# Refining a nanobody against a SnoaL-like protein

The starting design is a nanobody that rests its framework and CDR loops against a SnoaL-like domain-containing protein from Sphingomonadales.

Target: MFTGPLEDRLAIHELNGTYADGVVRADAETWASVWAEDADWDLMGHQTHGRDAIVAFWKGAMGGLQAVSFHCVPCMIEVTGNTAKSRVQTQEILKPRDGKARHVGGLYEDELRKVDGRWLFTSRTFKIIAEFGVEG

Starting nanobody: QLQLVESGGGLVQPGGSLRLSCEASGFTFSSYNMYWYRQAPGKQRELVAFIDTDGETVYADSVKGRFTISRDNAKNTVYLQMNSLRPEDTAIYYCAKPSPDGTPYDFYWGKGTPVTVSS

Backbone model:
Amino acid sequence: MFTGPLEDRLAIHELNGTYADGVVRADAETWASVWAEDADWDLMGHQTHGRDAIVAFWKGAMGGLQAVSFHCVPCMIEVTGNTAKSRVQTQEILKPRDGKARHVGGLYEDELRKVDGRWLFTSRTFKIIAEFGVEG
Amino acid sequence: QLQLVESGGGLVQPGGSLRLSCEASGFTFSSYNMYWYRQAPGKQRELVAFIDTDGETVYADSVKGRFTISRDNAKNTVYLQMNSLRPEDTAIYYCAKPSPDGTPYDFYWGKGTPVTVSS
């Protein structure tokens, strides 16, 4: 279900694209730009609070990866004034420097706020839905 | 075998200090970022601090200026110096490292060391 003004929904779609672009290019400034200053990032039950800490954690994690392919598709966007909720499906191929490639299908459940004409993630909660790995 | 063994927790009064240690074995310690997390009863496990392989540090806002993370690569040990402790710092403190494949989704965790800040 996609509800709310078209311009806001398009901006939220593009925000997810900016997130993915930052991941694939390992560009911390691009990736940082999607987060509110006071955001929460919950990865599989491990929470990081605040944009600076989120970006620093992410940079540390990205350092262990040789390459990442990241795709995402918003499946629900609900805009209410200057706030929004979304659900975003992800597909990732992660190639660690010291290990086998990993194929992860995940889901983000998000809260967003519009600040000075820009949409930002205020909360992203990620869970793995399915992984394709080495089967035996 | 990979092991992370925390120590140094205990009961301390508000305003007090503790120094946590985490001894690591079974991997090339100097090649990995090292992390301290904590978990209070009924709450999610949250980042406290981490230190990268170059010694650069990151802290949660709630502990900045009071806690200091450090590492000694010769001893395969990461430390958390906790000063000016508050009741809200009460938690089990866990040492952690990324899994061998370096992804953000999987961590190896120690068994934890409990810290109680109470008068």
């Amino acid at each position: 279900m996609f509800t709310g003004p078209l311009e806001d929904r398009l901006a939220i779609h593009e925000l997810n694209g900016t997130y993915a672009d930052g991941v694939v290019r390992a560009d911390a400034e691009t990736w940082a730009s999607v987060w509110a200053e006071d955001a929460d990032w919950d990865l599989m039950g491990h929470q990081t609070h605040g944009r600076d800490a989120i970006v620093a954690f992410w940079k540390g994690a990205m350092g262990g990866l040789q390459a990442v392919s990241f795709h995402c598709v918003p499946c629900m966007i609900e805009v209410t004034g200057n706030t929004a909720k979304s659900r975003v499906q992800t597909q990732e191929i992660l190639k660690p420097r010291d290990g086998k490639a990993r194929h992860v299908g995940g889901l983000y459940e998000d809260e967003l706020r519009k600040v000075d004409g820009r949409w930002l993630f205020t909360s992203r909660t990620f869970k793995i839905i399915a992984e394709f790995g080495v089967e035996g | 075998q990979l092991q992370l063994v925390e120590s140094g927790g205990g009961l301390v009064q508000p305003g007090g200090s503790l120094r946590l240690s985490c001894e690591a074995s079974g991997f090339t310690f100097s090649s990995y970022n090292m992390y301290w997390y904590r978990q209070a009863p009924g709450k999610q496990r949250e980042l406290v601090a981490f230190i990268d392989t170059d010694g650069e540090t990151v802290y949660a806002d709630s502990v900045k200026g009071r806690f200091t993370i450090s590492r000694d690569n010769a001893k395969n040990t990461v430390y958390l110096q906790m000063n000016s402790l508050r009741p809200e710092d009460t938690a089990i403190y866990y040492c952690a490292k990324p899994s061998p494949d370096g992804t953000p989704y999987d961590f190896y965790w120690g068994k934890g060391t409990p810290v109680t800040v109470s008068s």

Numbering is sequential along each chain, not an antibody scheme. The binder's framework residues Arg45 and Leu47 pair backbone to backbone with target Gln47. CDR1 and CDR2 lean on the target helix carrying Phe57, while CDR3 reaches the strands carrying Glu92 and Arg102.

All structures and outcomes here are computed, and no binding has been measured. Each candidate is made from, and compared with, the best design so far, called the incumbent.

## G102T

Problem: Gly102 in CDR3 grazes target Ala61, Gly64 and Leu65. What is your verdict on G102T: a help, a hindrance, or neither?

Solution: A predicted hindrance, with no reliable pose. The loop may need glycine's flexibility or small size.

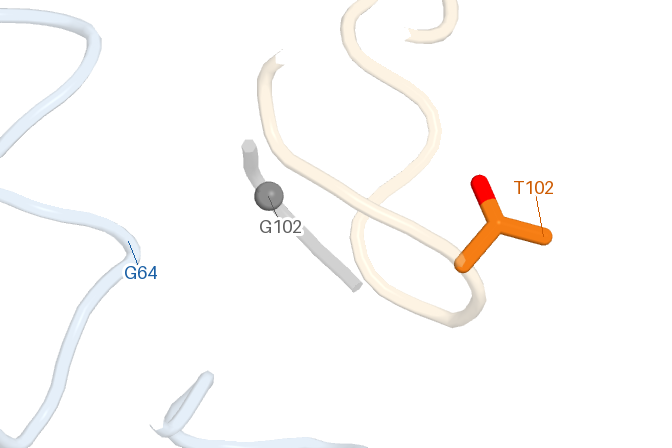
G102T overlaid on the incumbent's pose near target Gly64, with the old residue gray, the new orange and the target blue. These views use one predicted model apiece and draw its polar contacts as dashes; the text goes by what most predictions agree on, which may be fewer bonds.

## D106Q

Problem: Asp106 in CDR3 forms a salt bridge with target Arg102. Does D106Q strengthen predicted binding?

Solution: No, predicted binding gets far weaker, and the binder's placement is uncertain. Neutral glutamine probably cannot stand in for the negative charge facing arginine.

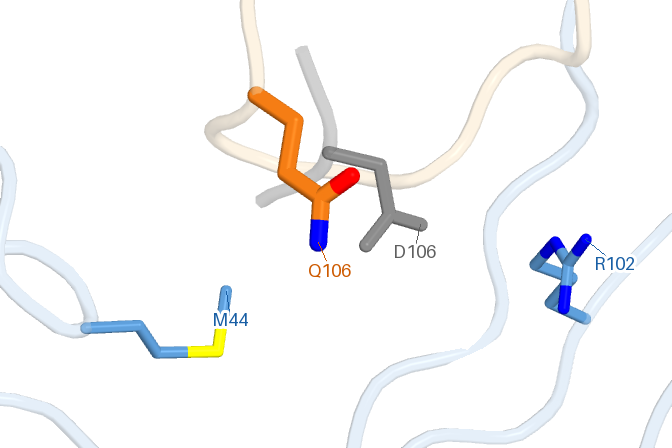
D106Q beside target Met44 and Arg102.

## T103Q

Problem: Thr103 in CDR3 hydrogen-bonds to target Arg102. What is the effect of T103Q?

Solution: Negative, by prediction, and no dependable pose emerges. Glutamine also forms hydrogen bonds, but may be too long to reproduce this one.

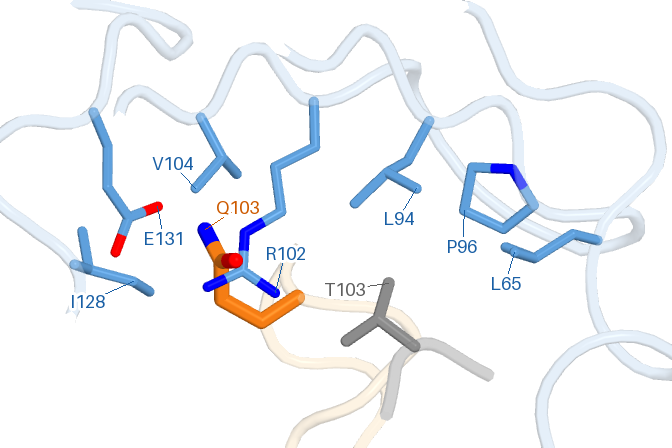
T103Q overlaid on the incumbent's pose near target Leu94, Pro96 and Arg102.

## P104L+Y105L

Problem: In CDR3, Pro104 rests on target Ala61. Tyr105 hydrogen-bonds to target Glu92 and lies against Leu94, Phe126 and Ile128. Are leucines at both positions a help, a hindrance, or neither?

Solution: A large predicted hindrance, leaving the pose in doubt. Losing tyrosine's ring and hydroxyl is a plausible cause, though this candidate cannot separate the replacements.

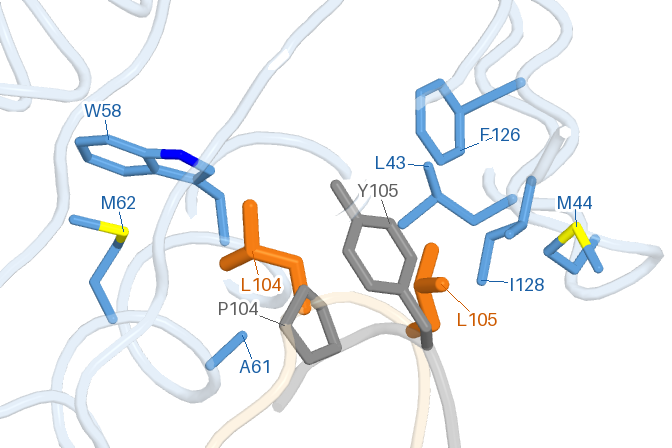
P104L+Y105L among target Leu43, Ala61, Phe126 and Ile128.

## Y105F

Problem: This replacement keeps the binder's Tyr105 ring but removes the hydroxyl facing target Glu92. Does Y105F strengthen modelled binding?

Solution: No, modelled binding gets much weaker, without a trustworthy pose. Since only the hydroxyl is gone, its bond to Glu92 is probably an anchor.

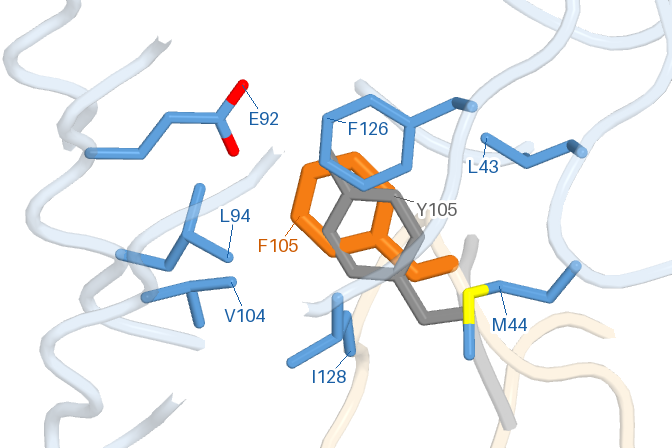
Y105F near target Glu92, Leu94, Phe126 and Ile128.

## N33R+Y105F

Problem: Asn33 in CDR1 brushes target Gly60, and the binder's Tyr105 bonds to target Glu92. What is the effect of arginine and phenylalanine in their places?

Solution: Strongly negative in the prediction, with the docking unresolved. Arginine apparently fails to make up for the missing hydroxyl, and its own effect is unknown.

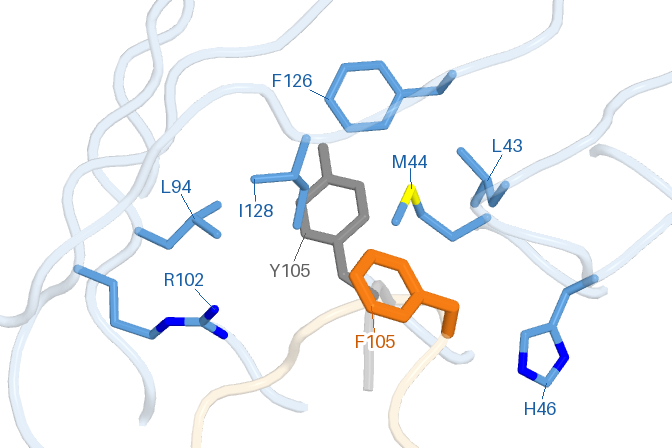
The Y105F replacement near target Leu43, Leu94 and Phe126.

## P104F

Problem: The binder's Pro104 sits against Ala61 on the target helix. How would you judge P104F: help, hindrance, or neither?

Solution: A predicted help, so P104F joins the incumbent. Phenylalanine keeps Ala61 and adds target Trp41, Leu43, Phe57, Trp58 and Met62. It seems to fill a hydrophobic pocket that proline cannot reach into.

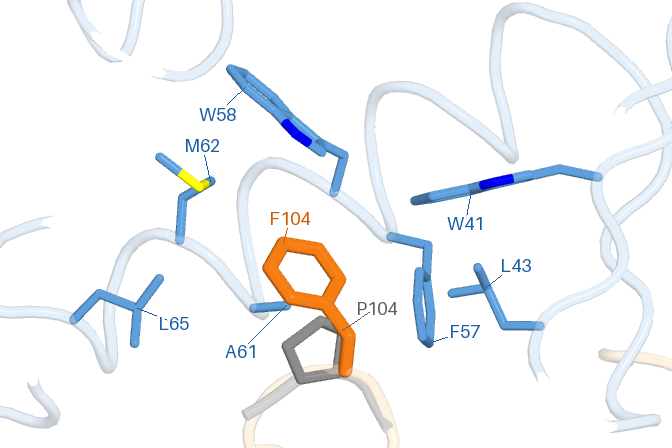
P104F among target Trp41, Leu43, Phe57, Trp58, Ala61 and Met62.

## D101G

Problem: Asp101 in CDR3 now only skims target Pro96, Gly99, Lys100 and Arg102. Does D101G strengthen computed binding?

Solution: No, computed binding gets far weaker, although the glycine backbone hydrogen-bonds to target Asp98 and Arg102. The contacts do not explain this. Perhaps aspartate's charge suits its basic neighbors, or glycine loosens the loop.

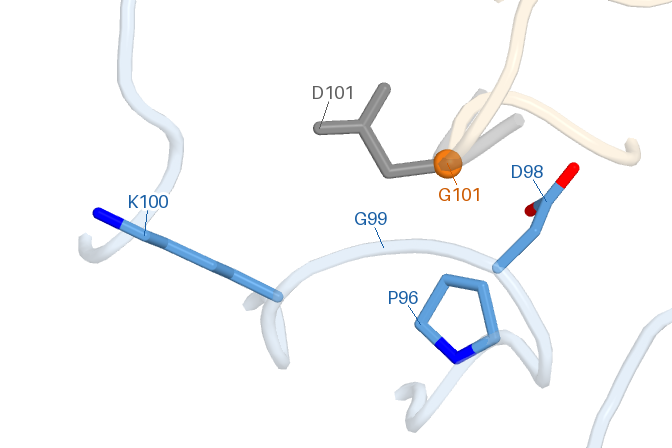
D101G beside target Pro96, Asp98, Gly99 and Lys100.

## F107E

Problem: Phe107 in CDR3 lies against target Phe57. What is the effect of F107E?

Solution: Negative, and the predicted loss is large, with no convincing pose. Burying a charge against an aromatic surface is probably costly.

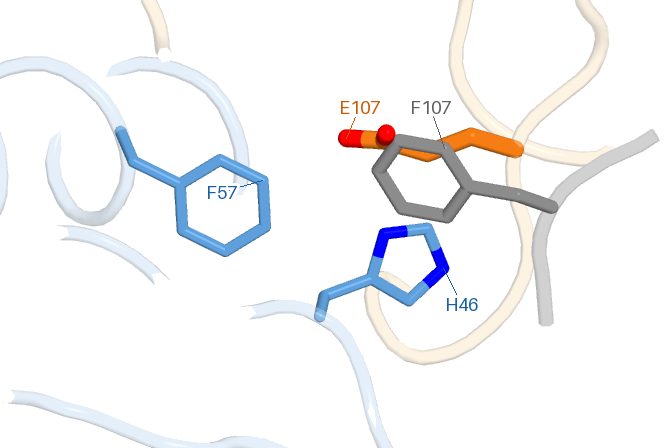
F107E near target His46 and Phe57.

## P98L+F107M

Problem: In CDR3, Pro98 has no lasting target contact, while Phe107 meets target Phe57. Is P98L+F107M a help, a hindrance, or neither?

Solution: A help, as modelled, and both replacements carry forward. Leu98 reaches target Ala61, and Met107 settles against target His46. The nonpolar surfaces may fit better, but neither replacement can be credited alone.

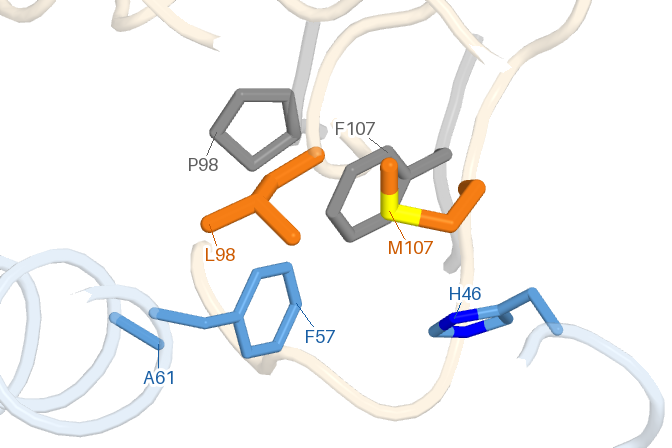
P98L+F107M with target His46, Phe57 and Ala61.

## Y32N

Problem: Tyr32 in CDR1 makes no consistent contact with the target. Does Y32N strengthen predicted binding?

Solution: Yes, it strengthens predicted binding and enters the incumbent. Asn32 has no consistent target partner either, so contacts leave the gain unexplained.

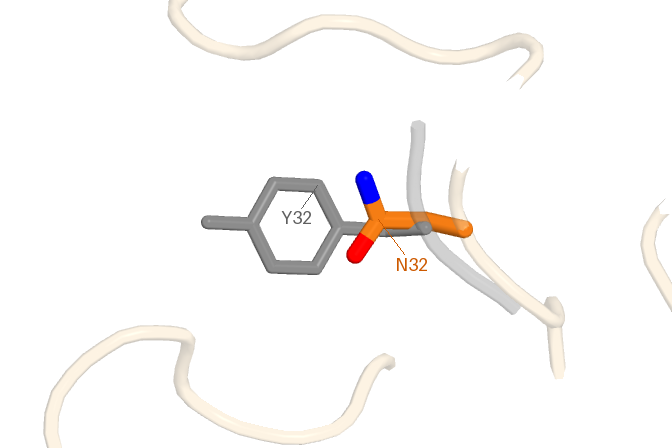
Y32N, with no target residue close enough to draw.

## T57I+Y105V

Problem: Thr57 in CDR2 has no regular target partner. The binder's Tyr105 bonds to target Glu92 and nestles against Leu43, Phe126 and Ile128. What is the effect of T57I+Y105V?

Solution: Very negative, by computation. Ile57 stays unengaged, and Val105 keeps only target Leu43. The binder shifts, gaining some helix contacts but losing its backbone pairing with target Gln47. Valine is probably too short to anchor CDR3, though Ile57 may contribute to the loss.

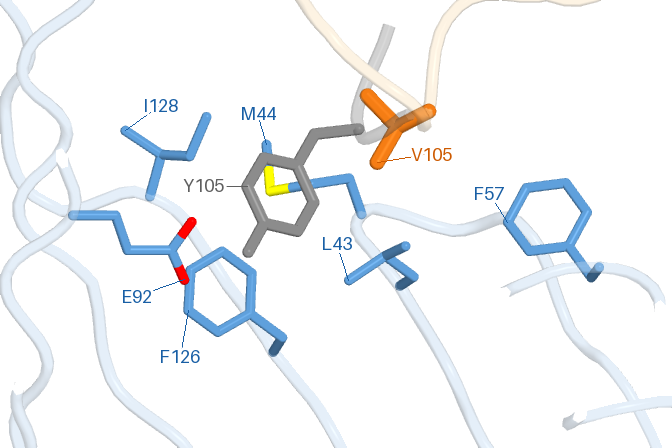
The Y105V replacement near target Leu43, Glu92, Phe126 and Ile128.

## Y35T+L98F

Problem: Tyr35 in CDR1 presses on target Phe57, and Leu98 in CDR3 on target Ala61. Your verdict on Y35T+L98F: help, hindrance, or neither?

Solution: A major predicted hindrance. Phe98 touches target Phe57 and Ala61, but Thr35 hardly reaches Phe57. The binder also loses Tyr37's hydrogen bond and Met107's packing, both with target His46. Moving the aromatic bulk may disturb the whole patch, and either replacement could be responsible.

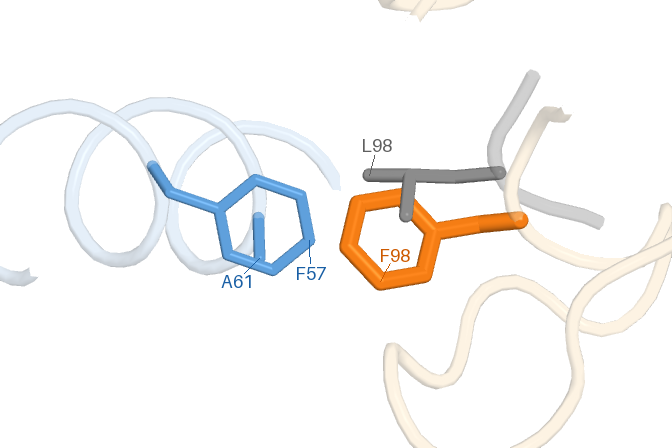
The L98F replacement beside target Phe57 and Ala61.

## G102V+T103Y

Problem: The binder's Gly102 lightly touches target Pro96 and Arg102, while Thr103 rests on target Leu94 and bonds to Arg102. Does G102V+T103Y strengthen expected binding?

Solution: No, expected binding gets far weaker. Val102's backbone bonds to target Arg102, and Tyr103 spreads over the target's strands and bonds to Glu92. However, the binder's Tyr105 loses Glu92, which suggests that the new tyrosine displaces a better-placed one. Losing glycine may also hurt.

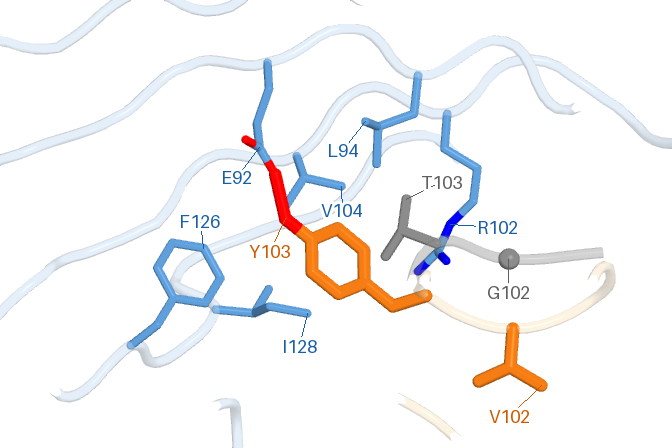
G102V+T103Y among target Glu92, Leu94, Arg102 and Phe126.

## D101G in a different background

Problem: The incumbent has gained P98L+F107M and Y32N since D101G was first tried, and its Asp101 grazes target Asp98 and Arg102. What is the effect of D101G now?

Solution: Negative, though the predicted loss is smaller than before. Gly101 merely brushes target Pro96 and Asp98. Again, charge or loop shape may matter more than direct contact.

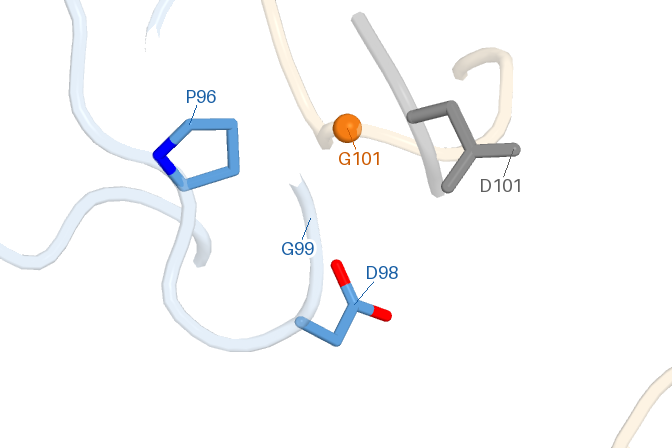
D101G near target Pro96, Asp98 and Gly99.

## F104W

Problem: The binder's Phe104 sits against target Trp41, Leu43 and Ala61. Is F104W a help, a hindrance, or neither?

Solution: A predicted hindrance. Tryptophan keeps Trp41 and Ala61 but trades Leu43 for target Trp58. The larger ring probably fits the pocket less well.

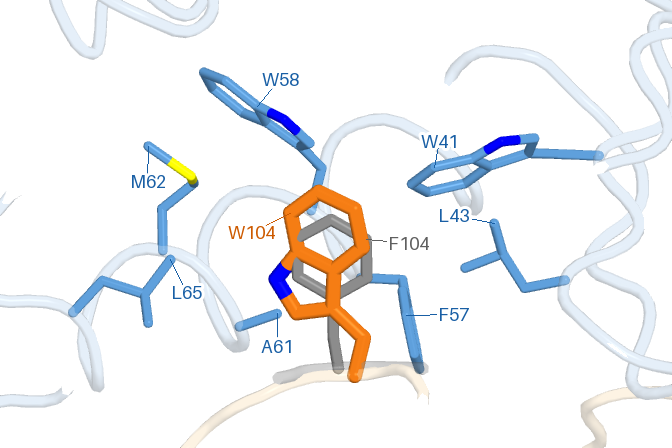
F104W among target Trp41, Leu43, Trp58 and Ala61.

## What this target wants

The best design carries Y32N+P98L+P104F+F107M. It has a confidently modelled interface and is predicted to bind far better than the start.

Final nanobody: QLQLVESGGGLVQPGGSLRLSCEASGFTFSSNNMYWYRQAPGKQRELVAFIDTDGETVYADSVKGRFTISRDNAKNTVYLQMNSLRPEDTAIYYCAKLSPDGTFYDMYWGKGTPVTVSS

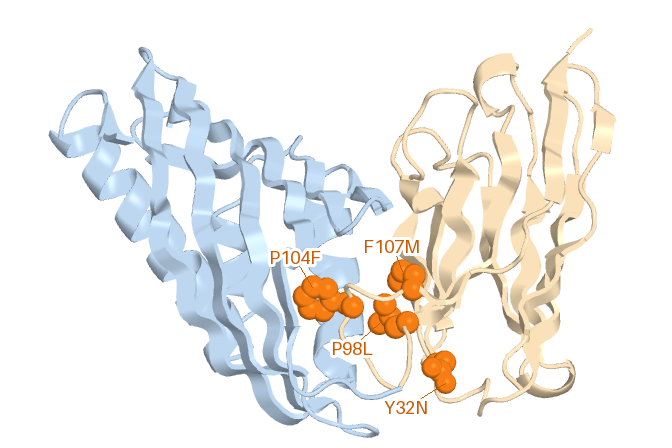
The final complex, with the target pale blue, the binder pale orange and the replaced side chains as orange spheres.

Around the target helix, the predictions favor well-sized nonpolar side chains on the binder: phenylalanine at 104, and leucine at 98 together with methionine at 107. The binder's Tyr35, Phe50 and Val58 also cover that helix, while its framework holds target Asp42, His46 and Gln47.

On the strands facing CDR3, they favor precise polar partners: the binder's Tyr105 for target Glu92, and its short Thr103 and acidic Asp106 for target Arg102. They also prefer Asn32, Asp101 and Gly102 in the binder, despite little or no contact.

The predictions argue against removing the hydroxyl at 105 or the charge at 106, placing glutamate at 107, and enlarging 102, 103 or Phe104. New contacts seem to be of little use when they displace an existing anchor.